Scientist: The binder covers a patch of deoxyribose-phosphate aldolase from Microcystis aeruginosa made mostly of loops, with hydrophobic side chains, several glycines and exposed arginines.

The target: MAITDSDLDLAQYIDHSLLIPTATSEQLEAYCQQAEQYRFPTVCVYPAAVKQAVQLLHGKKTLVSTVIGFPAGATTSAVKRYEALEAVDNGAKELDVVINLGWLKDGKSEQLFQEIASICQETGQTVKAILETSQLTDTEKRLAAEICMDAGVSYLKTSTGWFGGATVSDVKFLKEISKGRVGIKASGGIRTLEQAIALIRAGATRLGTSRGVDLVRQQKAAFEE

The starting minibinder: SRKFVDKANEIILAYFGDRLTDEQKELLYEFLEEIEVDDEEADMIDFQQNLGAYRQEFLEYYEENKEEFRRRR

Folding the sequences together gives this model.
Amino acid sequence: MAITDSDLDLAQYIDHSLLIPTATSEQLEAYCQQAEQYRFPTVCVYPAAVKQAVQLLHGKKTLVSTVIGFPAGATTSAVKRYEALEAVDNGAKELDVVINLGWLKDGKSEQLFQEIASICQETGQTVKAILETSQLTDTEKRLAAEICMDAGVSYLKTSTGWFGGATVSDVKFLKEISKGRVGIKASGGIRTLEQAIALIRAGATRLGTSRGVDLVRQQKAAFEE
Amino acid sequence: SRKFVDKANEIILAYFGDRLTDEQKELLYEFLEEIEVDDEEADMIDFQQNLGAYRQEFLEYYEENKEEFRRRR
Repeated sequence: MAITDSDLDLAQYIDHSLLIPTATSEQLEAYCQQAEQYRFPTVCVYPAAVKQAVQLLHGKKTLVSTVIGFPAGATTSAVKRYEALEAVDNGAKELDVVINLGWLKDGKSEQLFQEIASICQETGQTVKAILETSQLTDTEKRLAAEICMDAGVSYLKTSTGWFGGATVSDVKFLKEISKGRVGIKASGGIRTLEQAIALIRAGATRLGTSRGVDLVRQQKAAFEE
Repeated sequence: SRKFVDKANEIILAYFGDRLTDEQKELLYEFLEEIEVDDEEADMIDFQQNLGAYRQEFLEYYEENKEEFRRRR
């Protein structure tokens, strides 16, 4: 029996990510081709790969997303701002920005707000704030989400993948906090159709995964049963 | 596949091995064997960029399975 909703277009949720430090131009080319073939909204790459990814996708609907301050979130605000502006100049349309977790834990809400707000305002692009929810208490998750939404982010994103991955409970919690004001991106080790669908049902509107092709194939195979 | 499991095991032990007990190391291999591998290159990319997520899953697996494992061994 098919367990997937036939109306769910899984491909439209997928930010197809290539975020290994050893990624080659050949791998980037393959990921860009895959994202275009399957009609994923983005490829997500490190900043150094943005220019090439944009060239490979020239004239196509798939956008380039990049990561900022990734994965640690502990670079200075000036460095994150410069990295974000440079990526946009190179053609990035979405920015996955890791928040400063130490500032969050120290209660430095104004510094965190100003860093994220400046990136949103100065780039004018879609910003997804990576909260690294596996490292946070529920109180910290609420505070970070509220600060980032007030700063103008388009998405709250759960994870870098380096310190933990998305959970259904965290997606539900972020959905409850945001009340639909922003999207929710789930990321970190999403490799099965069951995982992907559970996160979407919990409220995720984007999935960050390197296994986008495999997920769509799993959905297609399950539907044909 | 055995290639994926052996490589993933080496990677986790290199990063976390000094913080794992011998029991955890043995159960780690069982956890990794349960990961379905479709495309070894793509699956290894996912593993490498999401090491923290895989560690999180393993620690949950360990808590759920440690008593049964102790009975077998």

Colleague: All structures and effects here come from a structural model, so they are plausible predictions that remain unverified.

Scientist: The first round makes the binder substitutions F4Y, A53E and Q56E. Phe4 is off the interface, Ala53 meets target Gly161 and Gly188, and Gln56 hydrogen-bonds to target Gly165.

Colleague: Predicted affinity falls. Glu53 bonds to the target backbone at Phe163 and Gly189 instead, and Glu56 loses the Gly165 bond. These glycine-rich loops may accommodate added bulk or charge poorly.

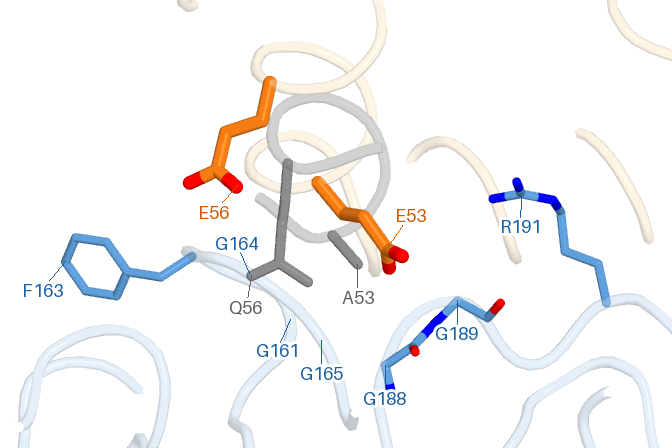
A53E and Q56E near target Gly161, Phe163, Gly165 and Gly189, with old side chains gray, new ones orange and target residues blue. Only one of the repeated predictions is pictured each time, with dashes for its possible hydrogen bonds; the description keeps to bonds found in a majority of the models.

Scientist: Back on the starting sequence, what about K3E, V5T and Y15Q, in helix 1 and without steady target contacts?

Colleague: They are predicted to be beneficial, and this becomes the parent sequence. Binder Asp38 gains a salt bridge with target Arg211, and binder Tyr54 a hydrogen bond to target Arg191. The new residues stay off the interface, suggesting an indirect effect.

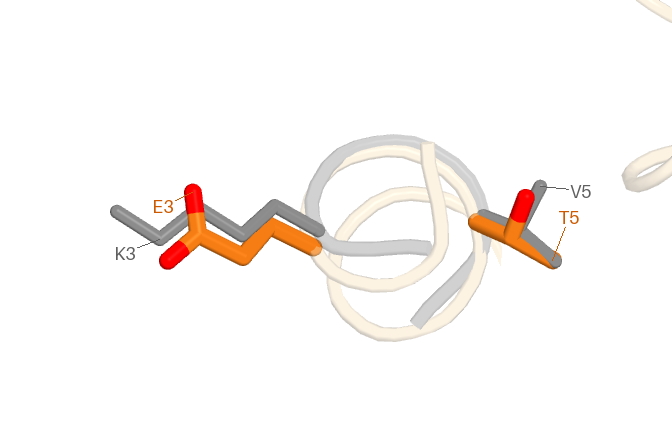
K3E and V5T, with no target residue nearby.

Scientist: And E41S, D43Q and Q49V in helix 3? Glu41 bonds to target Gln27, Asp43 pairs with target Arg211, and Gln49 bonds to the target backbone at Ser17, Leu19 and Ile20.

Colleague: Predicted affinity falls sharply. Ser41 loses contact, Gln43 trades the salt bridge for a hydrogen bond, and Val49 only rests against target Leu19 and Ile20. Losing several polar anchors together is the likely cost.

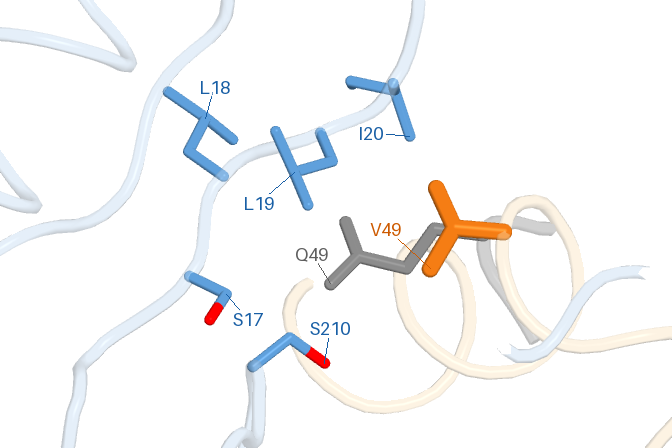
Q49V beside target Ser17, Leu19 and Ile20.

Scientist: What of R19Q, L27M and Q48A? Only Gln48 reaches the target, grazing its Ile20.

Colleague: Predicted affinity probably falls, so the parent sequence stays. Ala48 still grazes Ile20, while binder Tyr54 loses its bond to target Arg191. The contacts offer no clear cause.

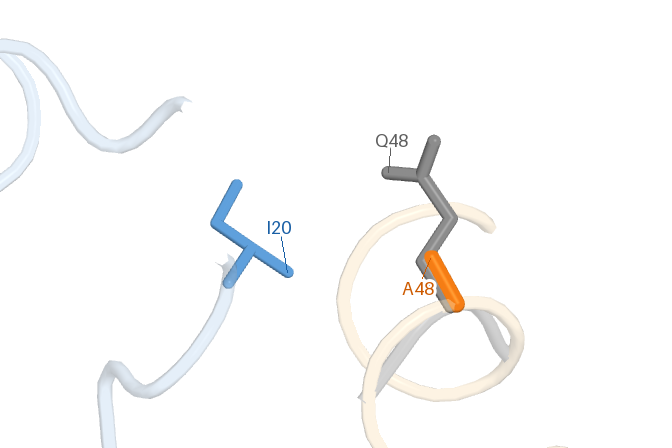
Q48A beside target Ile20.

Scientist: Next come A42H, I45M and E57S. Ala42 lies against target Arg211, Ile45 nestles among target Leu18, Ile20 and Tyr31, and Glu57 pairs with target Arg191.

Colleague: This round is predicted to be strongly deleterious. His42 gains bonds to target Tyr31 and Ser210, but Met45 leaves Leu18 and Tyr31, and Ser57 cannot form the salt bridge. The new bonds apparently cannot make up for lost hydrophobic fit and charge pairing.

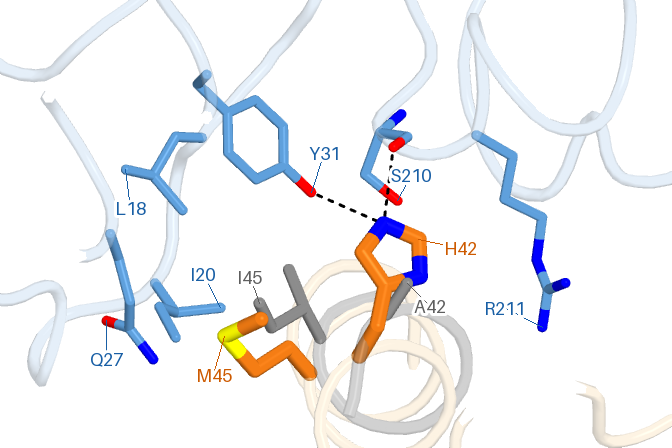
I45M and A42H near target Leu18, Ile20, Tyr31 and Arg211.

Scientist: How do I12L, L27M and E40I fare? They sit in helices 1, 2 and 3, without lasting target contacts.

Colleague: Predicted affinity rises slightly, and all three are kept. They gain no contacts, and binder Tyr54 loses its bond to target Arg191, so the interface doesn't explain the gain.

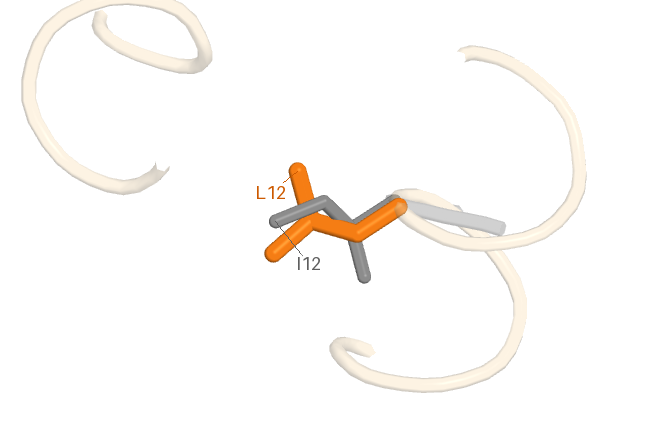
I12L, with no target residue nearby.

Scientist: And R2K and D6E in helix 1, with F47V in helix 3, likewise off the interface?

Colleague: They are predicted to boost binding slightly and join the parent sequence. Binder Ile35 now leans on target Arg191, and binder Asp38 pairs with target Arg217. The loop carrying both may settle better.

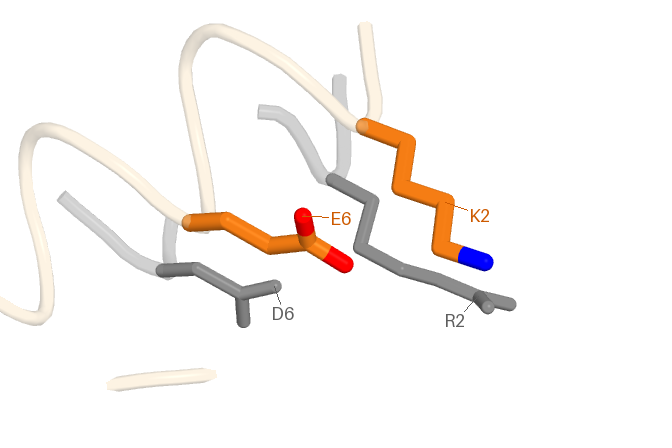
R2K and D6E, with no target residue nearby.

Scientist: Consider N50H, A53S and Y54D. Asn50 tucks against target Gly161, Gly188 and Gly189, Ala53 meets the first two, and Tyr54 brushes target Arg191.

Colleague: Predicted affinity falls steeply. The binder has no reliable placement, so new contacts cannot be read. A ring at position 50 might crowd the glycines, but no substitution is isolated.

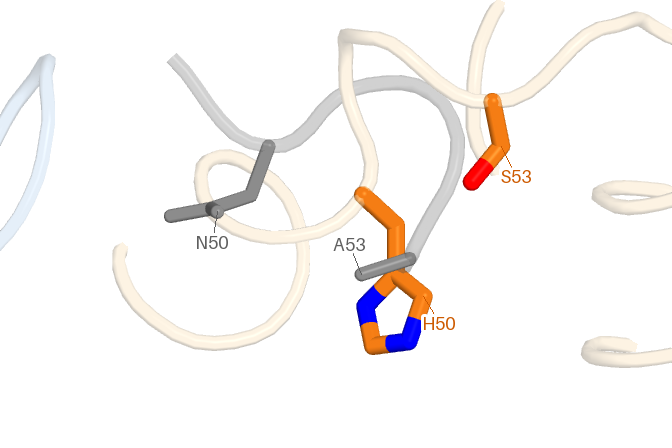
N50H and A53S, with the old binder overlaid on the new pose and no target residue nearby.

Scientist: What about D38Y, E41S and Q56W? Asp38 pairs with target Arg217 beside target Asp214, while Glu41 and Gln56 bond to target Gln27 and Gly165, respectively.

Colleague: They are predicted to diminish binding greatly. Tyr38 rests on target Asp214 and Gln218, but the salt bridge and both hydrogen bonds disappear. That probably outweighs any relief from repulsion between the aspartates.

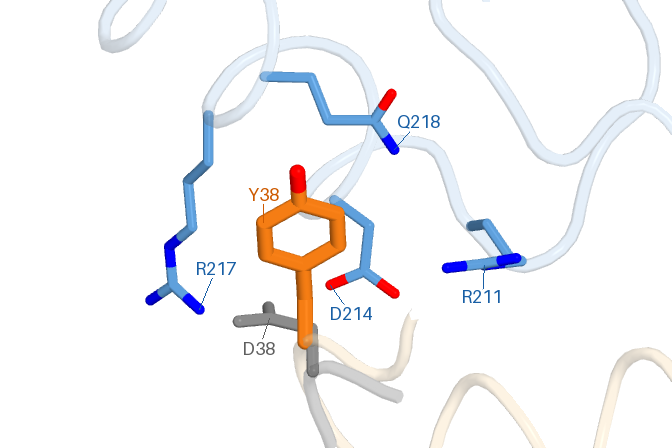
D38Y near target Asp214, Arg217 and Gln218.

Scientist: And D43Y, N50Q and Q56T? The old residues engage target Arg211, Gly189 and Gly165, respectively.

Colleague: The combination is predicted to be highly deleterious, leaving the binder's position uncertain. Removing a charge partner while reshaping two contacts with the glycine loops may be too disruptive.

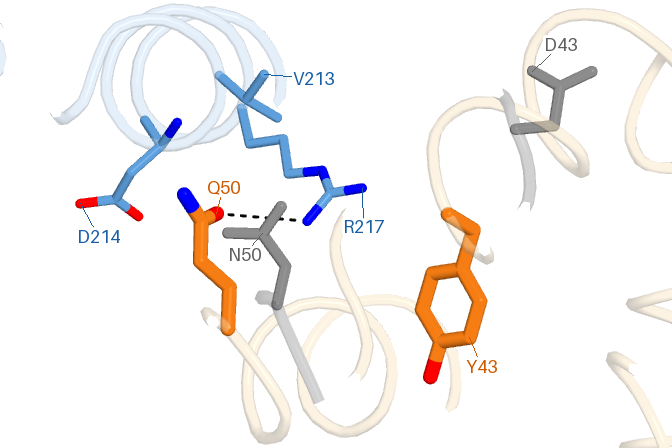
N50Q and D43Y, with the old binder overlaid on the new pose and target Val213, Asp214 and Arg217 drawn.

Scientist: Now D43W, D46N and Y54Q. Both aspartates meet target Arg211, Asp46 also bonds to target Ser210, and Tyr54 skims target Arg191.

Colleague: Predicted affinity falls a long way, and no dependable pose emerges. Removing two negative charges beside the positive Arg211 is a plausible cause, as is tryptophan's bulk.

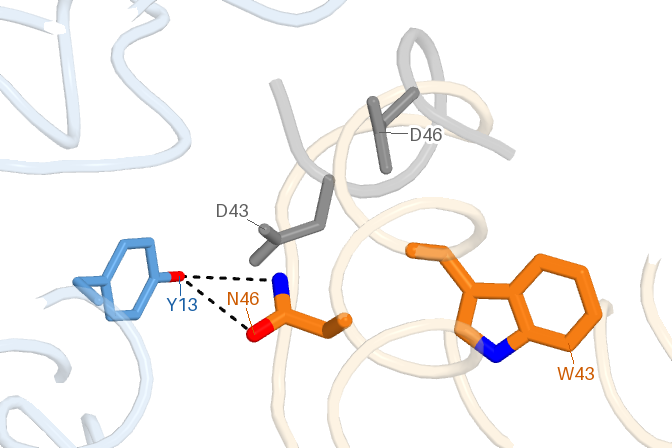
D46N and D43W, with the old binder overlaid on the new pose and target Tyr13 drawn.

Scientist: What happens with E3K, M44L and E67D, all at helical positions lacking steady target contact?

Colleague: They are predicted to be neutral and are not kept. Binder Gln48 settles against target Ile20, while bonds to the target backbone at Ile20 and Gly165 lapse. These shifts may offset each other.

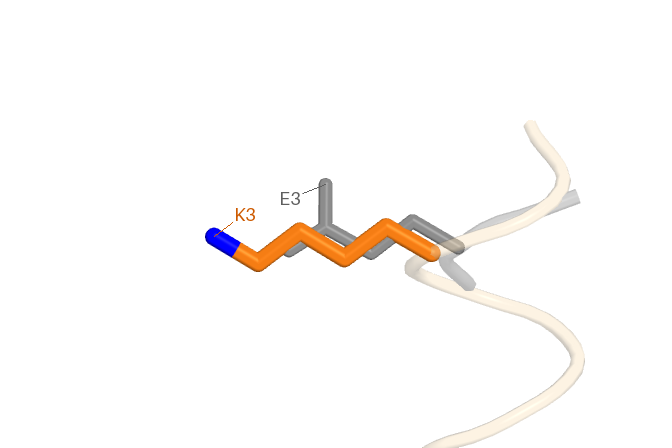
E3K, with no target residue nearby.

Scientist: And L12F, N50D and L51M? Leu12 is off the interface, Asn50 bonds to target Gly189, and Leu51 lightly touches target Gly161 and Trp162.

Colleague: Predicted affinity hardly moves, and the parent sequence stands. Asp50 keeps the Gly189 bond and still lies against target Gly188, probably because aspartate closely matches asparagine in size and shape.

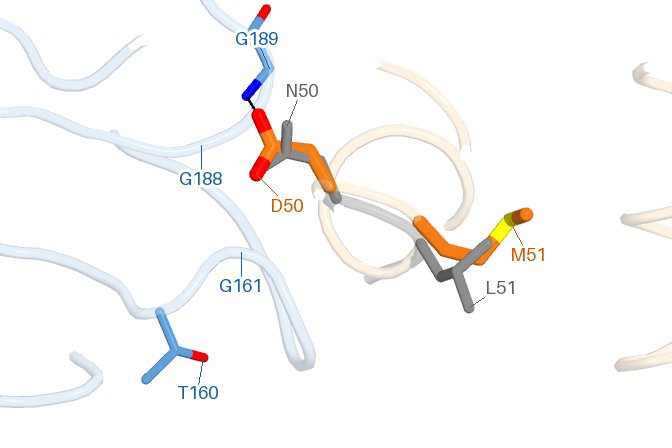
N50D and L51M near target Gly161, Gly188 and Gly189.

Scientist: How about D46Q, A53S and E57Q? Asp46 meets target Ser210 and Arg211, Ala53 bonds through its backbone to target Gly161, and Glu57 pairs with target Arg191.

Colleague: They are predicted to diminish binding. Gln46 bonds to target Ile190, Thr209 and Ser210, Ser53 to target Gly188, and Gln57 to target Gly189 and Arg191. Yet the Gly161 bond goes, as do salt bridges to target Arg191 and Arg217. Charge pairing may matter more here than extra hydrogen bonds.

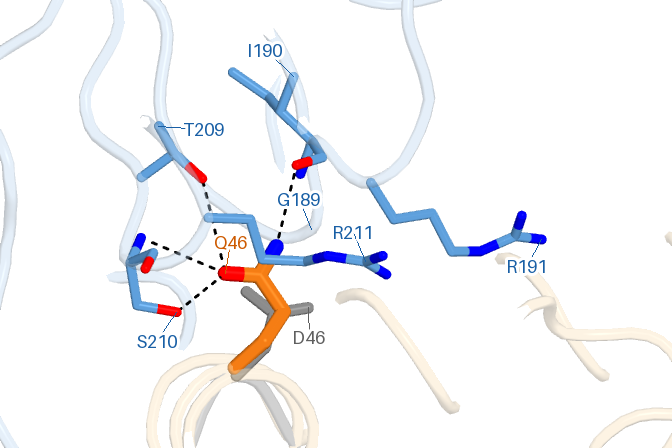
D46Q near target Ile190, Thr209, Ser210 and Arg211.

Scientist: Take D43G, I45Q and N50Y. On the target, the old residues contact Arg211, the hydrophobic patch around Ile20, and the glycine loops, respectively.

Colleague: These are predicted to be severely deleterious, with no trustworthy placement of the binder. Charge, hydrophobicity and compact shape are lost together, and any of those losses could be responsible.

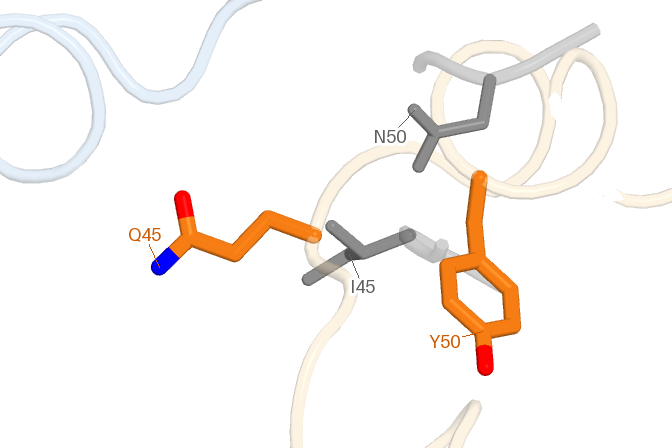
I45Q and N50Y, with the old binder overlaid on the new pose and no target residue nearby.

Scientist: And R19Q, Q48L and F69Y? Gln48 grazes target Ile20, and the others have no steady contact.

Colleague: Predicted affinity rises slightly, giving a new parent sequence. Leu48 may suit its hydrophobic neighbour, but it still only grazes Ile20, so the contacts explain little.

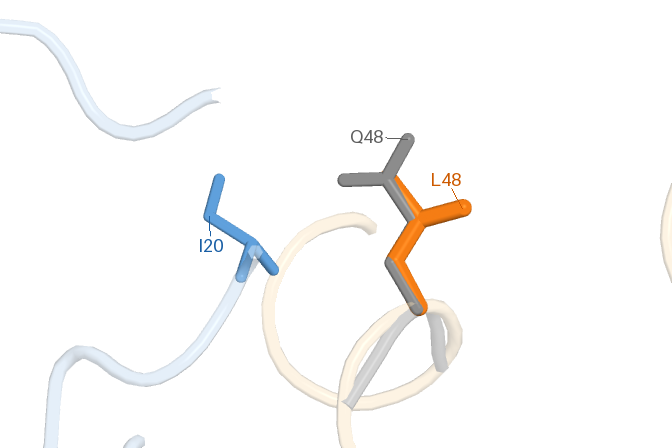
Q48L beside target Ile20.

Scientist: What about T5V and N9E in helix 1 and Y69F in helix 4, all off the interface?

Colleague: The round is predicted to be neutral and is not carried forward. The new residues make no steady contacts, and binder Ile45 slips off target Tyr31 without evident cost.

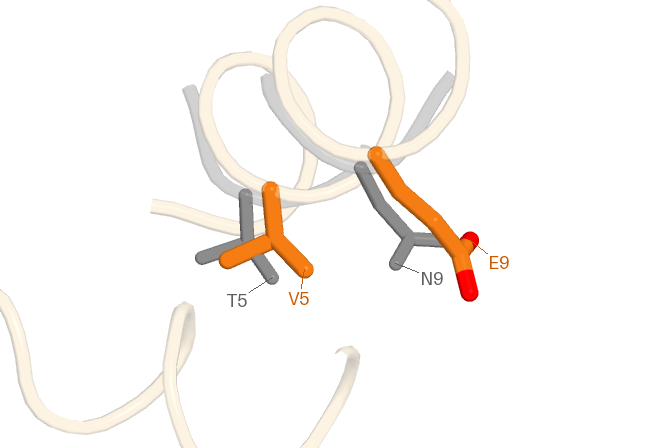
T5V and N9E, with no target residue nearby.

Scientist: Which design comes out best overall?

Colleague: The one carrying R2K, K3E, V5T, D6E, I12L, Y15Q, R19Q, L27M, E40I, F47V, Q48L and F69Y, whose predicted binding is far better than the starting design's.

Its sequence: SKEFTEKANEILLAQFGDQLTDEQKEMLYEFLEEIEVDDIEADMIDVLQNLGAYRQEFLEYYEENKEEYRRRR

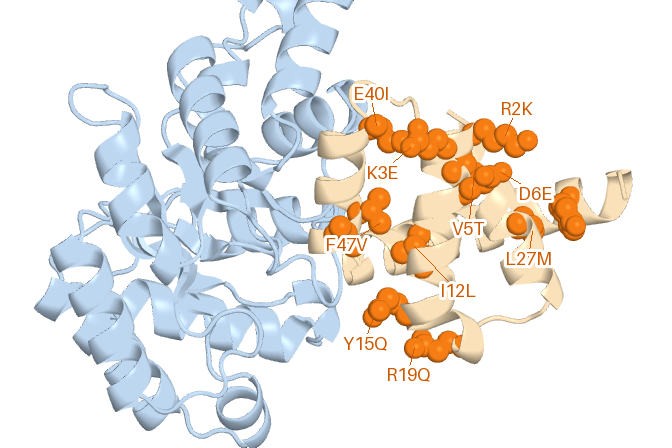
The final complex, with the target pale blue, the binder pale orange and side chains that differ from the start as orange spheres.

Scientist: So what does this target want from a binder?

Colleague: The predictions favor acidic side chains facing its arginines: binder Asp43 and Asp46 by target Arg211, binder Glu57 by target Arg191, and binder Asp38 by target Arg217. They favor a branched hydrophobic residue, binder Ile45, on target Leu18, Ile20 and Tyr31. Binder Glu41, Gln49 and Gln56 supply polar side chains long enough to reach hydrogen-bond partners. Against the glycine loops, compact residues are preferred: asparagine or aspartate at binder position 50, then Gly52 and Ala53, whose backbones bond to the target's.

They disfavor combinations that strip those charges, shorten the polar anchors or enlarge position 50, although substitutions come in threes, so individual roles are inferred. Every predicted gain comes from keeping this core and changing positions that touch the target lightly or not at all.